Engineer: An isoleucine sits amid the nonpolar side chains and arginines of a largely helical site on our target, a winged helix-turn-helix transcriptional regulator from Microbacterium. The binder is a nanobody.

The target sequence is: MIPDELGRSEADRVFRALGDATRRDILARTLVEGQSVTELARHYDMGFAAVQKHVAVLERAGLIVKCARGRERLVRADPEMIRRASRLVRTFDGKTPLDIPSAQA

The starting nanobody is: QLQLVESGGGLVQAGGSMRLSCAASGTIEDYVMGWHRQAPGKQRELVAKIYVILALYDDSVKGRFTISRDNTKNTVYLQMNSLKVEDTAVYYCAALLMSNTRNTYWGQGTQVTVSS

Folding the sequences together gives this model.
């Protein structure tokens, strides 16, 4: 089996997605109520398409879901995936790493 | 029923710092924890909230205030630096459970007074 046939681990995608301040802000803003990309874009000094690209990265990582509200698509943070990421980070505090990938680089 | 008790408020000079604490009667890991404030004659407004590793701040406090949590002590903190007279208010701790309820649990509040 050659290594390039394996997709990136879920943990790698999550941490790459969280490594951007804009994407963390999007998650925080959409935690309780979903928001459209148009509403989100008002908070950032970037174009609509750039915000859509951030949302796509978050969606691929499983950190957000999209819901319909009428004709709009709303972005909503997934609290369970955020909790999973937090559990992984806590392995650096000496917690058991059984089901969480090691952060030993 | 989650109970919340704030502490750490008081009188401070403008430009000073203060740290508020909110002790919860149970585990807080699954809650969105927050600080709100209400100045005299004004509506209660969000100051900051935190869920797991994510924090959001009102623009008026961004860069000056830091929310944090210690799940092992069931405690949420608000570090307030570079305080302004406009920060004078009663500060309330709030908890919202993500999994189920629209109910928000509130503390009784702690007074912060910033003198010029």
């Amino acid at each position: 089996m050659i290594p390039d046939e394996l997709g990136r681990s879920e943990a790698d995608r999550v941490f790459r997605a969280l490594g951007d301040a804009t994407r963390r802000d999007i998650l925080a803003r959409t935690l309780v109520e979903g928001q459209s990309v148009t509403e989100l874009a008002r908070h950032y000094d970037m174009g609509f398409a750039a915000v859509q690209k951030h949302v796509a990265v978050l969606e691929r990582a499983g950190l957000i879901v999209k819901c319909a509200r009428g004709r709009e698509r709303l972005v909503r943070a997934d609290p369970e995936m955020i909790r999973r990421a937090s559990r992984l980070v806590r392995t650096f505090d000496g917690k058991t790493p059984l089901d969480i990938p090691s952060a030993q680089a | 029923q989650l109970q919340l008790v704030e502490s750490g408020g008081g009188l401070v000079q403008a430009g000073g710092s203060m740290r508020l604490s909110c002790a919860a009667s149970g585990t807080i890991e699954d809650y969105v924890m927050g600080w709100h404030r209400q100045a005299p004659g004004k509506q209660r407004e969000l100051v900051a909230k935190i869920y797991v590793i994510l924090a959001l701040y009102d623009d008026s406090v961004k860069g000056r205030f830091t929310i944090s949590r210690d799940n092992t002590k069931n405690t949420v903190y608000l570090q307030m630096n570079s305080l302004k007279v406009e920060d004078t208010a009663v500060y309330y701790c709030a908890a919202l459970l993500m999994s189920n309820t629209r109910n928000t649990y509130w503390g009784q509040g702690t007074q912060v007074t910033v003198s010029s």

How do they meet, numbering each chain sequentially rather than by an antibody scheme?

Analyst: All structures and effects on binding here are computed, and none has been measured. In the binder's CDR2, Tyr51, Val52 and Leu54 gather around that isoleucine, target Ile82, while Leu56 lies against target Ala28 and Arg29. From CDR3, Leu96 meets target Val32, and Met98 meets target Leu31 and Pro79. Glu29 in CDR1 forms a salt bridge with target Arg90. This design is our reference until a mutant betters it.

Engineer: What does p.Tyr51Arg do in CDR2?

Analyst: It is predicted to destabilize the complex severely. Tyrosine rests against target Leu31, Pro79 and Ile82 and hydrogen-bonds to Arg83, whereas the mutant cannot be placed reliably. A flexible, positive side chain probably suits neither the nonpolar patch nor the arginine beside it.

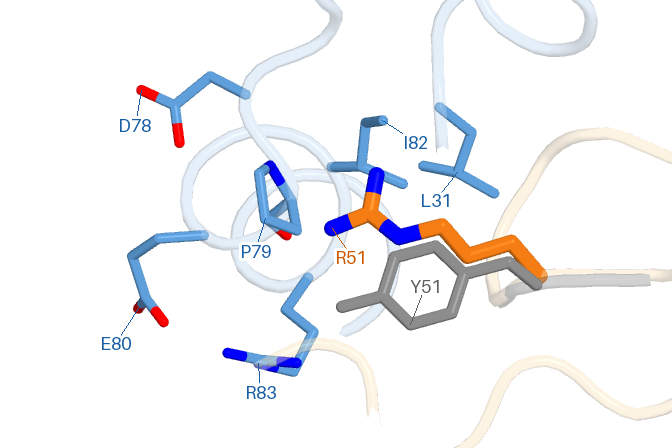
The p.Tyr51Arg mutation on the reference pose, with the old side chain gray, the new one orange, and target residues including Leu31, Pro79, Ile82 and Arg83 blue. Here and below, any dashes link polar atoms that lie close in one sampled model; some don't hold up in repeat predictions, and the text doesn't count them.

Engineer: And p.Leu54Lys, in the same loop?

Analyst: The modelled interface deteriorates sharply. Leucine nestles among target Arg24, Leu27, Ala28 and Ile82, and with lysine no dependable arrangement emerges. The likely cost is burying a charge in greasy surroundings, close to another positive group.

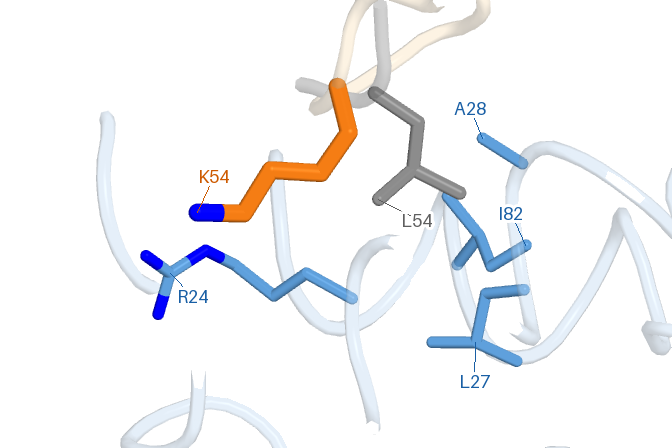
The p.Leu54Lys mutation on the reference pose, with target Arg24, Leu27, Ala28 and Ile82.

Engineer: How does p.Leu54Val fare?

Analyst: A large destabilization is predicted. Leucine's contacts give way to an uncertain pose, although valine is also hydrophobic. Being shorter and branched next to the backbone, it may fail to reach target Leu27 and Ile82.

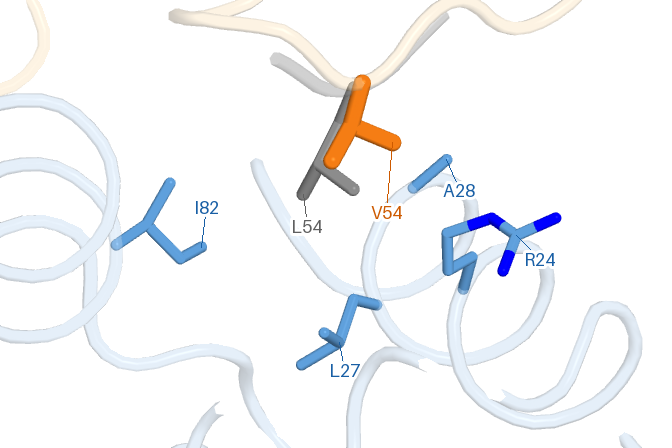
The p.Leu54Val mutation overlaid on the reference pose, beside target Arg24, Leu27, Ala28 and Ile82.

Engineer: What about p.Tyr51His?

Analyst: The modelled interface deteriorates, though less than with arginine. The mutant's placement is too doubtful to assign contacts. Histidine keeps a ring, but a smaller, more polar one that presumably covers target Leu31, Pro79 and Ile82 less well.

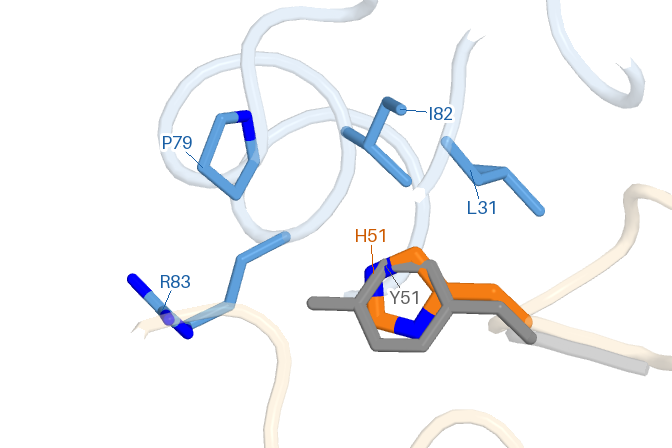
Close-up of p.Tyr51His with target Leu31, Pro79, Ile82 and Arg83.

Engineer: And the same side chain nearby, in p.Leu54His?

Analyst: This is predicted to destabilize the complex greatly. No convincing pose replaces the one in which leucine meets target Leu27, Ala28 and Ile82. A flat, polar ring seems a poor substitute for an aliphatic side chain there.

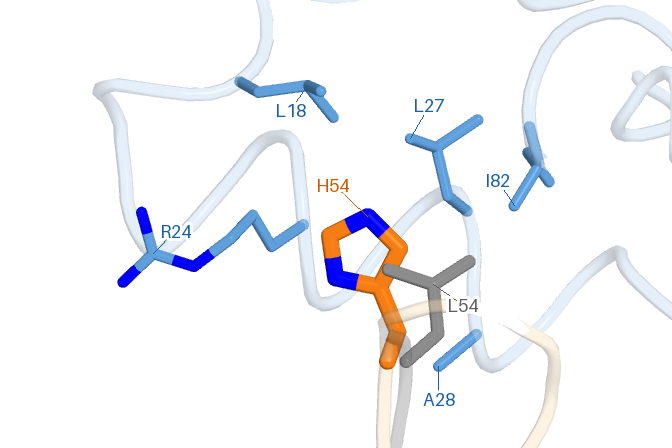
The p.Leu54His mutation on the reference pose, with target Leu18, Arg24, Leu27, Ala28 and Ile82.

Engineer: In CDR3, what comes of p.Leu96Ile?

Analyst: The modelled interface improves, and this mutant becomes the reference. Both side chains lie against target Val32, so the contacts alone do not explain the gain. Isoleucine's different branching may fit that valine better or steady the loop.

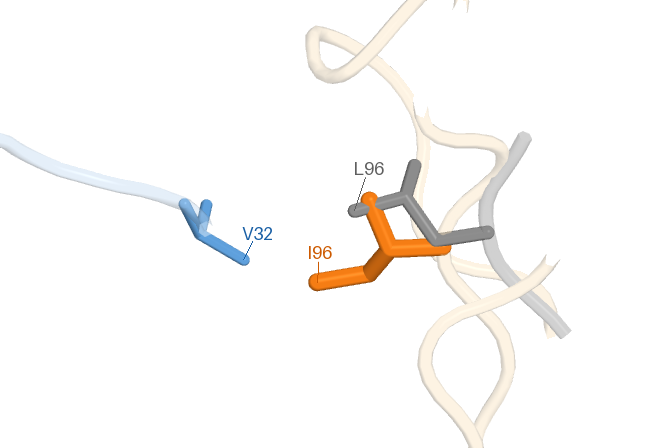
Close-up of p.Leu96Ile with target Val32.

Engineer: Further along CDR3, what does p.Thr104Val do?

Analyst: It is predicted to destabilize the complex. Neither threonine nor valine touches the target consistently, yet binder Ile96 loses its contact with target Val32. Exchanging a hydroxyl for a methyl may shift the loop and so act at a distance.

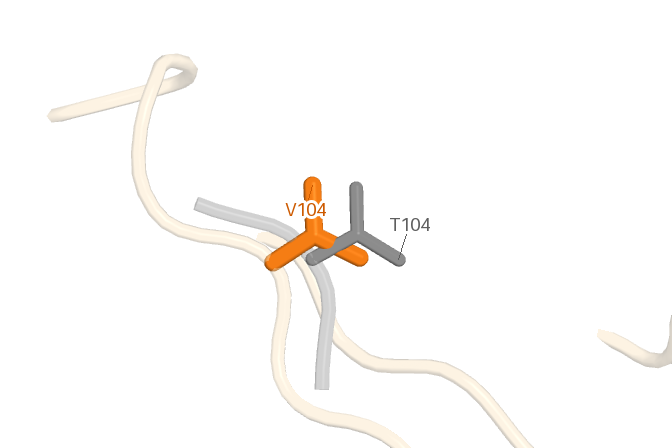
Close-up of p.Thr104Val, with no target residue near enough to draw.

Engineer: How about p.Glu29Asp in CDR1?

Analyst: The modelled interface is essentially unchanged, and the reference keeps glutamate. In this reference Glu29 only grazes target Arg90, and the shorter aspartate makes no lasting contact. The charge is preserved, and there is apparently little contact to lose.

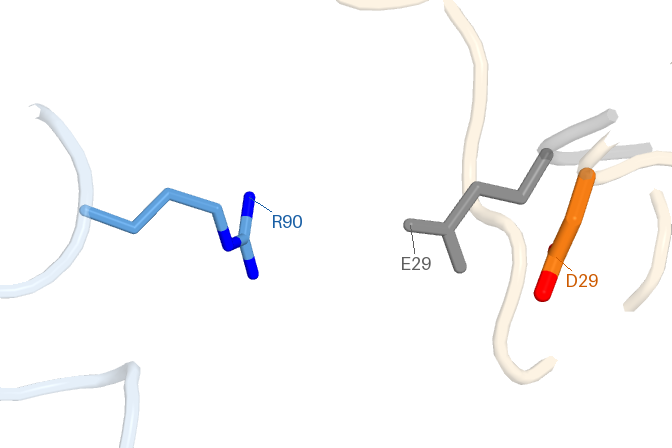
Close-up of p.Glu29Asp with target Arg90.

Engineer: Back in CDR2, what follows from p.Leu56Asn?

Analyst: The complex is predicted to be far less stable. Leucine covers target Ala28 and Arg29, while the asparagine mutant has no trustworthy placement. Alanine's methyl and arginine's hydrocarbon stem plausibly favor a nonpolar partner over an amide.

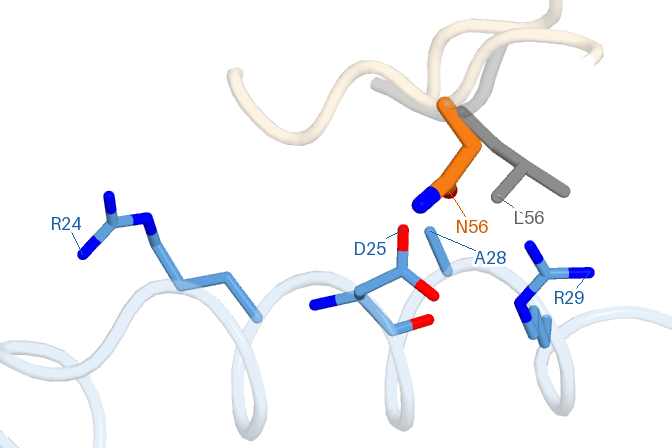
The p.Leu56Asn mutation on the reference pose, with target Arg24, Asp25, Ala28 and Arg29.

Engineer: And p.Lys49Leu, also in CDR2?

Analyst: The modelled interface deteriorates badly. Lysine merely brushes target Ala28, yet with leucine the pose becomes uncertain. So faint a contact does not account for the loss; the lysine may instead support the binder's own structure.

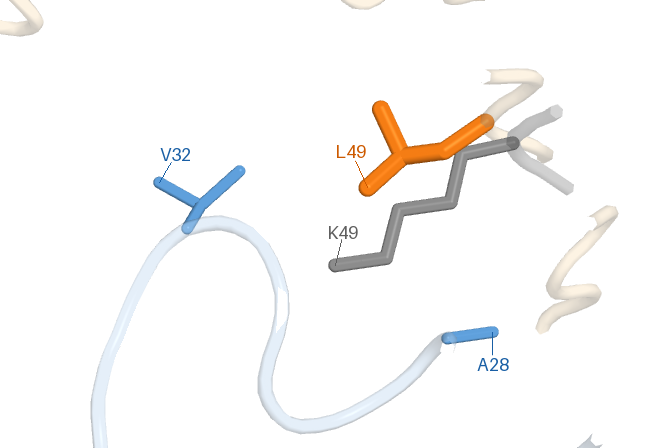
Close-up of p.Lys49Leu with target Ala28 and Val32.

Engineer: What is the effect of p.Thr101Leu in CDR3?

Analyst: Predicted stability stays about level, so threonine remains. It skims target Val32 and Arg76, whereas leucine settles against that valine. A closer hydrophobic contact does not necessarily bring a net gain.

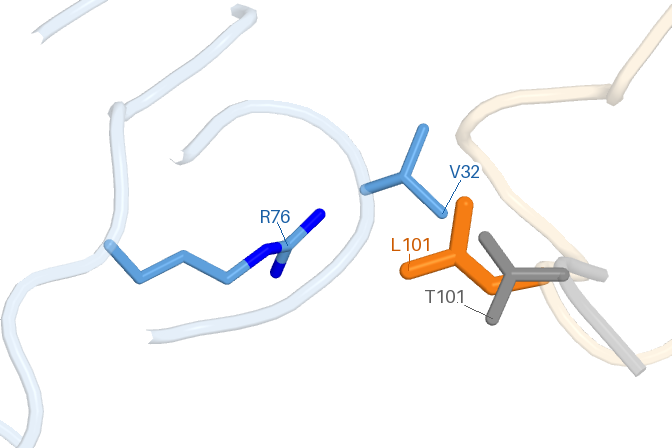
Close-up of p.Thr101Leu with target Val32 and Arg76.

Engineer: What does p.Ala55Thr do in CDR2?

Analyst: It is predicted to stabilize the complex, and Thr55 joins Ile96 in the reference. Old and new side chains both make only glancing contact with target Ala28, which leaves the gain unexplained. Threonine's branching might restrain the loop.

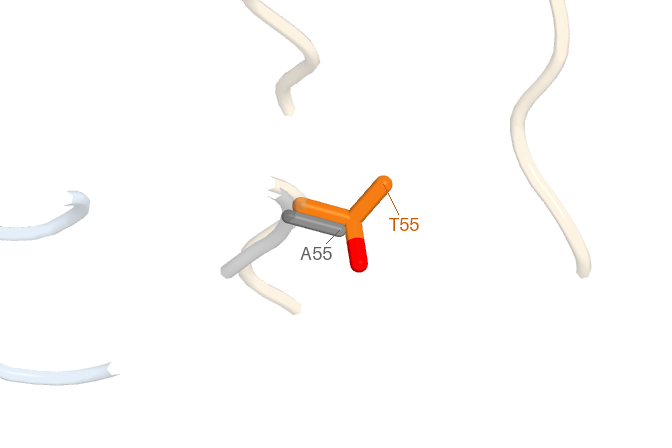
Close-up of p.Ala55Thr, with no target residue near enough to draw.

Engineer: And p.Ile53Phe in that loop?

Analyst: The modelled interface improves, and Phe53 is carried forward. Isoleucine hardly reaches target Leu18 and Ser86, but phenylalanine lies against Leu18, Ile82, Ala85 and Ser86, so the larger ring appears to fill unused, mostly nonpolar space. Elsewhere, binder Asp30 gains a salt bridge with target Arg83, and binder Met98 loses touch with target Leu31.

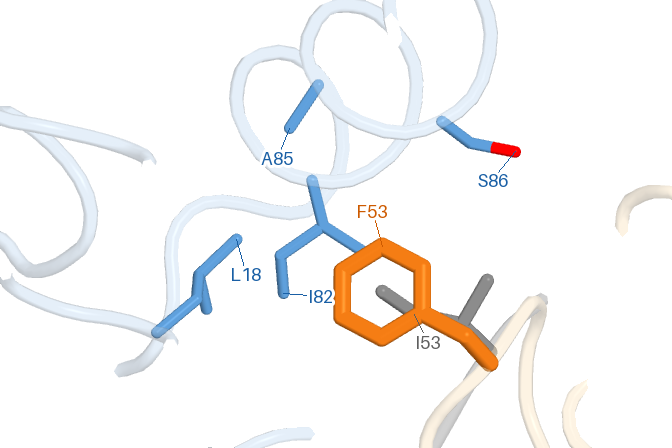
Close-up of p.Ile53Phe with target Leu18, Ile82, Ala85 and Ser86.

Engineer: How does p.Glu29Gln compare with that reference?

Analyst: Destabilization is predicted. Here Glu29 does form a salt bridge with target Arg90, while neutral glutamine holds no steady contact. The bridge from binder Asp30 to target Arg83 goes too. Since aspartate is tolerated in an earlier reference, negative charge may matter more than length at this position.

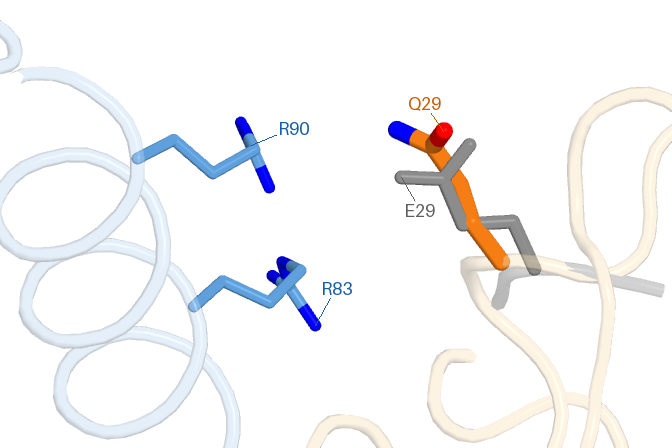
Close-up of p.Glu29Gln with target Arg83 and Arg90.

Engineer: What happens with p.Leu54Asp?

Analyst: The modelled interface deteriorates steeply. Leucine now contacts target Leu31 as well as Arg24, Leu27, Ala28 and Ile82, and aspartate leaves no credible pose. Even with an arginine nearby, stripping water from a short carboxylate probably costs too much.

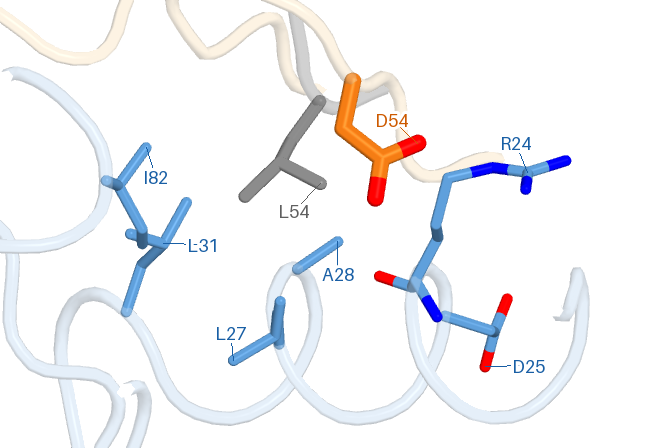
The p.Leu54Asp mutation on the reference pose, with target Arg24, Asp25, Leu27, Ala28, Leu31 and Ile82.

Engineer: And p.Leu54Ile?

Analyst: It is predicted to destabilize the complex, though less drastically than the other replacements here. Isoleucine keeps target Leu27, Ala28, Leu31 and Ile82 but loses Arg24, while binder Met98 regains target Leu31. Leucine's size and greasiness seem to preserve the pose, with its exact shape adding something further.

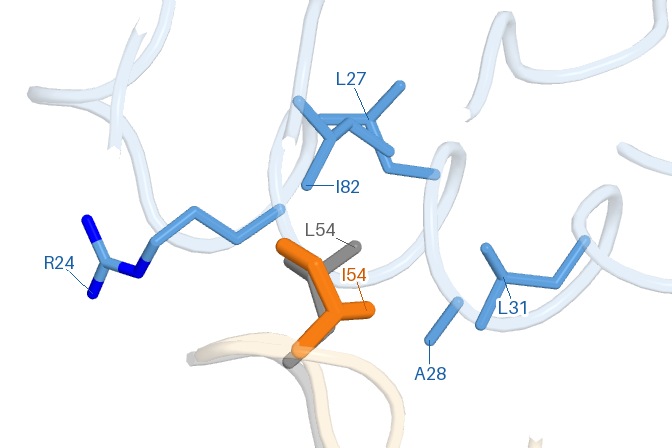
Close-up of p.Leu54Ile with target Arg24, Leu27, Ala28, Leu31 and Ile82.

Engineer: What about p.Tyr51Trp?

Analyst: The modelled interface deteriorates. Tyrosine in this reference lies against target Leu31, Pro79 and Ile82, without its earlier hydrogen bond. Tryptophan keeps those partners and adds target Arg83, so the contacts give no clear cause. Its bulkier ring may fit less comfortably.

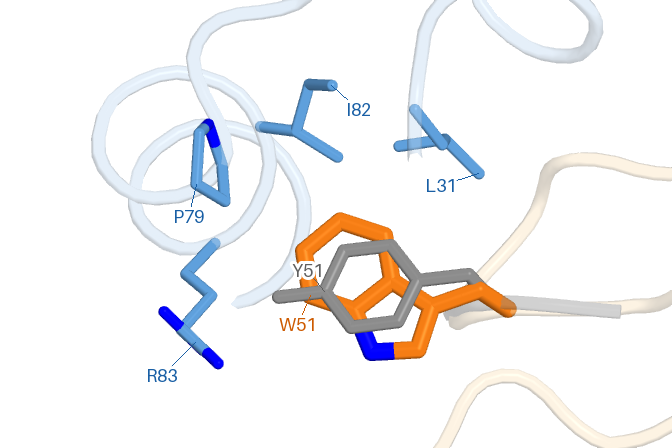
Close-up of p.Tyr51Trp with target Leu31, Pro79, Ile82 and Arg83.

Engineer: Which design ranks best overall?

Analyst: The one carrying p.Ile53Phe + p.Ala55Thr + p.Leu96Ile. It is predicted to form a far more stable complex than the starting nanobody, and its interface is modelled with confidence.

Its sequence is: QLQLVESGGGLVQAGGSMRLSCAASGTIEDYVMGWHRQAPGKQRELVAKIYVFLTLYDDSVKGRFTISRDNTKNTVYLQMNSLKVEDTAVYYCAAILMSNTRNTYWGQGTQVTVSS

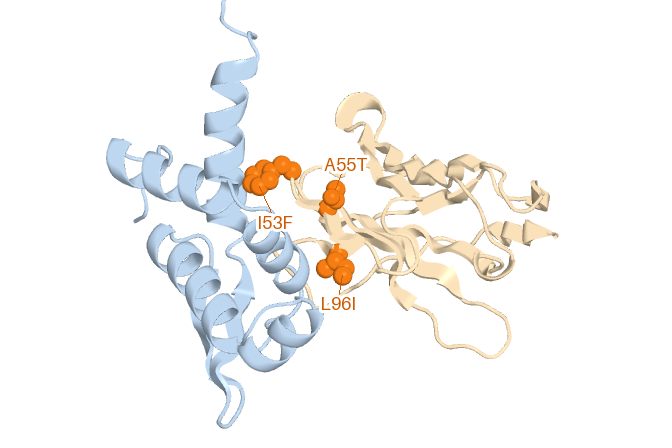
The whole final complex, with the target pale blue, the binder pale orange, and the side chains of p.Ile53Phe + p.Ala55Thr + p.Leu96Ile as orange spheres.

Engineer: So what does this target want from a binder?

Analyst: The predictions favor a closely fitted, largely hydrophobic CDR2. That means leucine at position 54 between target Leu27, Ala28 and Ile82, tyrosine at 51 over target Leu31 and Pro79, and phenylalanine at 53 reaching target Leu18 and Ala85. Leucine at 56 covers target Ala28 and Arg29, and in CDR3 isoleucine at 96 suits target Val32.

Around that core, they favor acidic CDR1 side chains, with Glu29 facing target Arg90 and Asp30 facing target Arg83, although Asp30 is never varied. They also prefer binder Lys49, Thr55 and Thr104, for reasons direct contacts do not reveal. Framework Lys62 remains near the like-charged target Arg29, at an unknown cost.

The predictions argue against charged, polar, shorter or differently branched side chains at binder position 54, against arginine or a smaller or larger ring at 51, against a polar amide at 56, and against removing the negative charge at 29.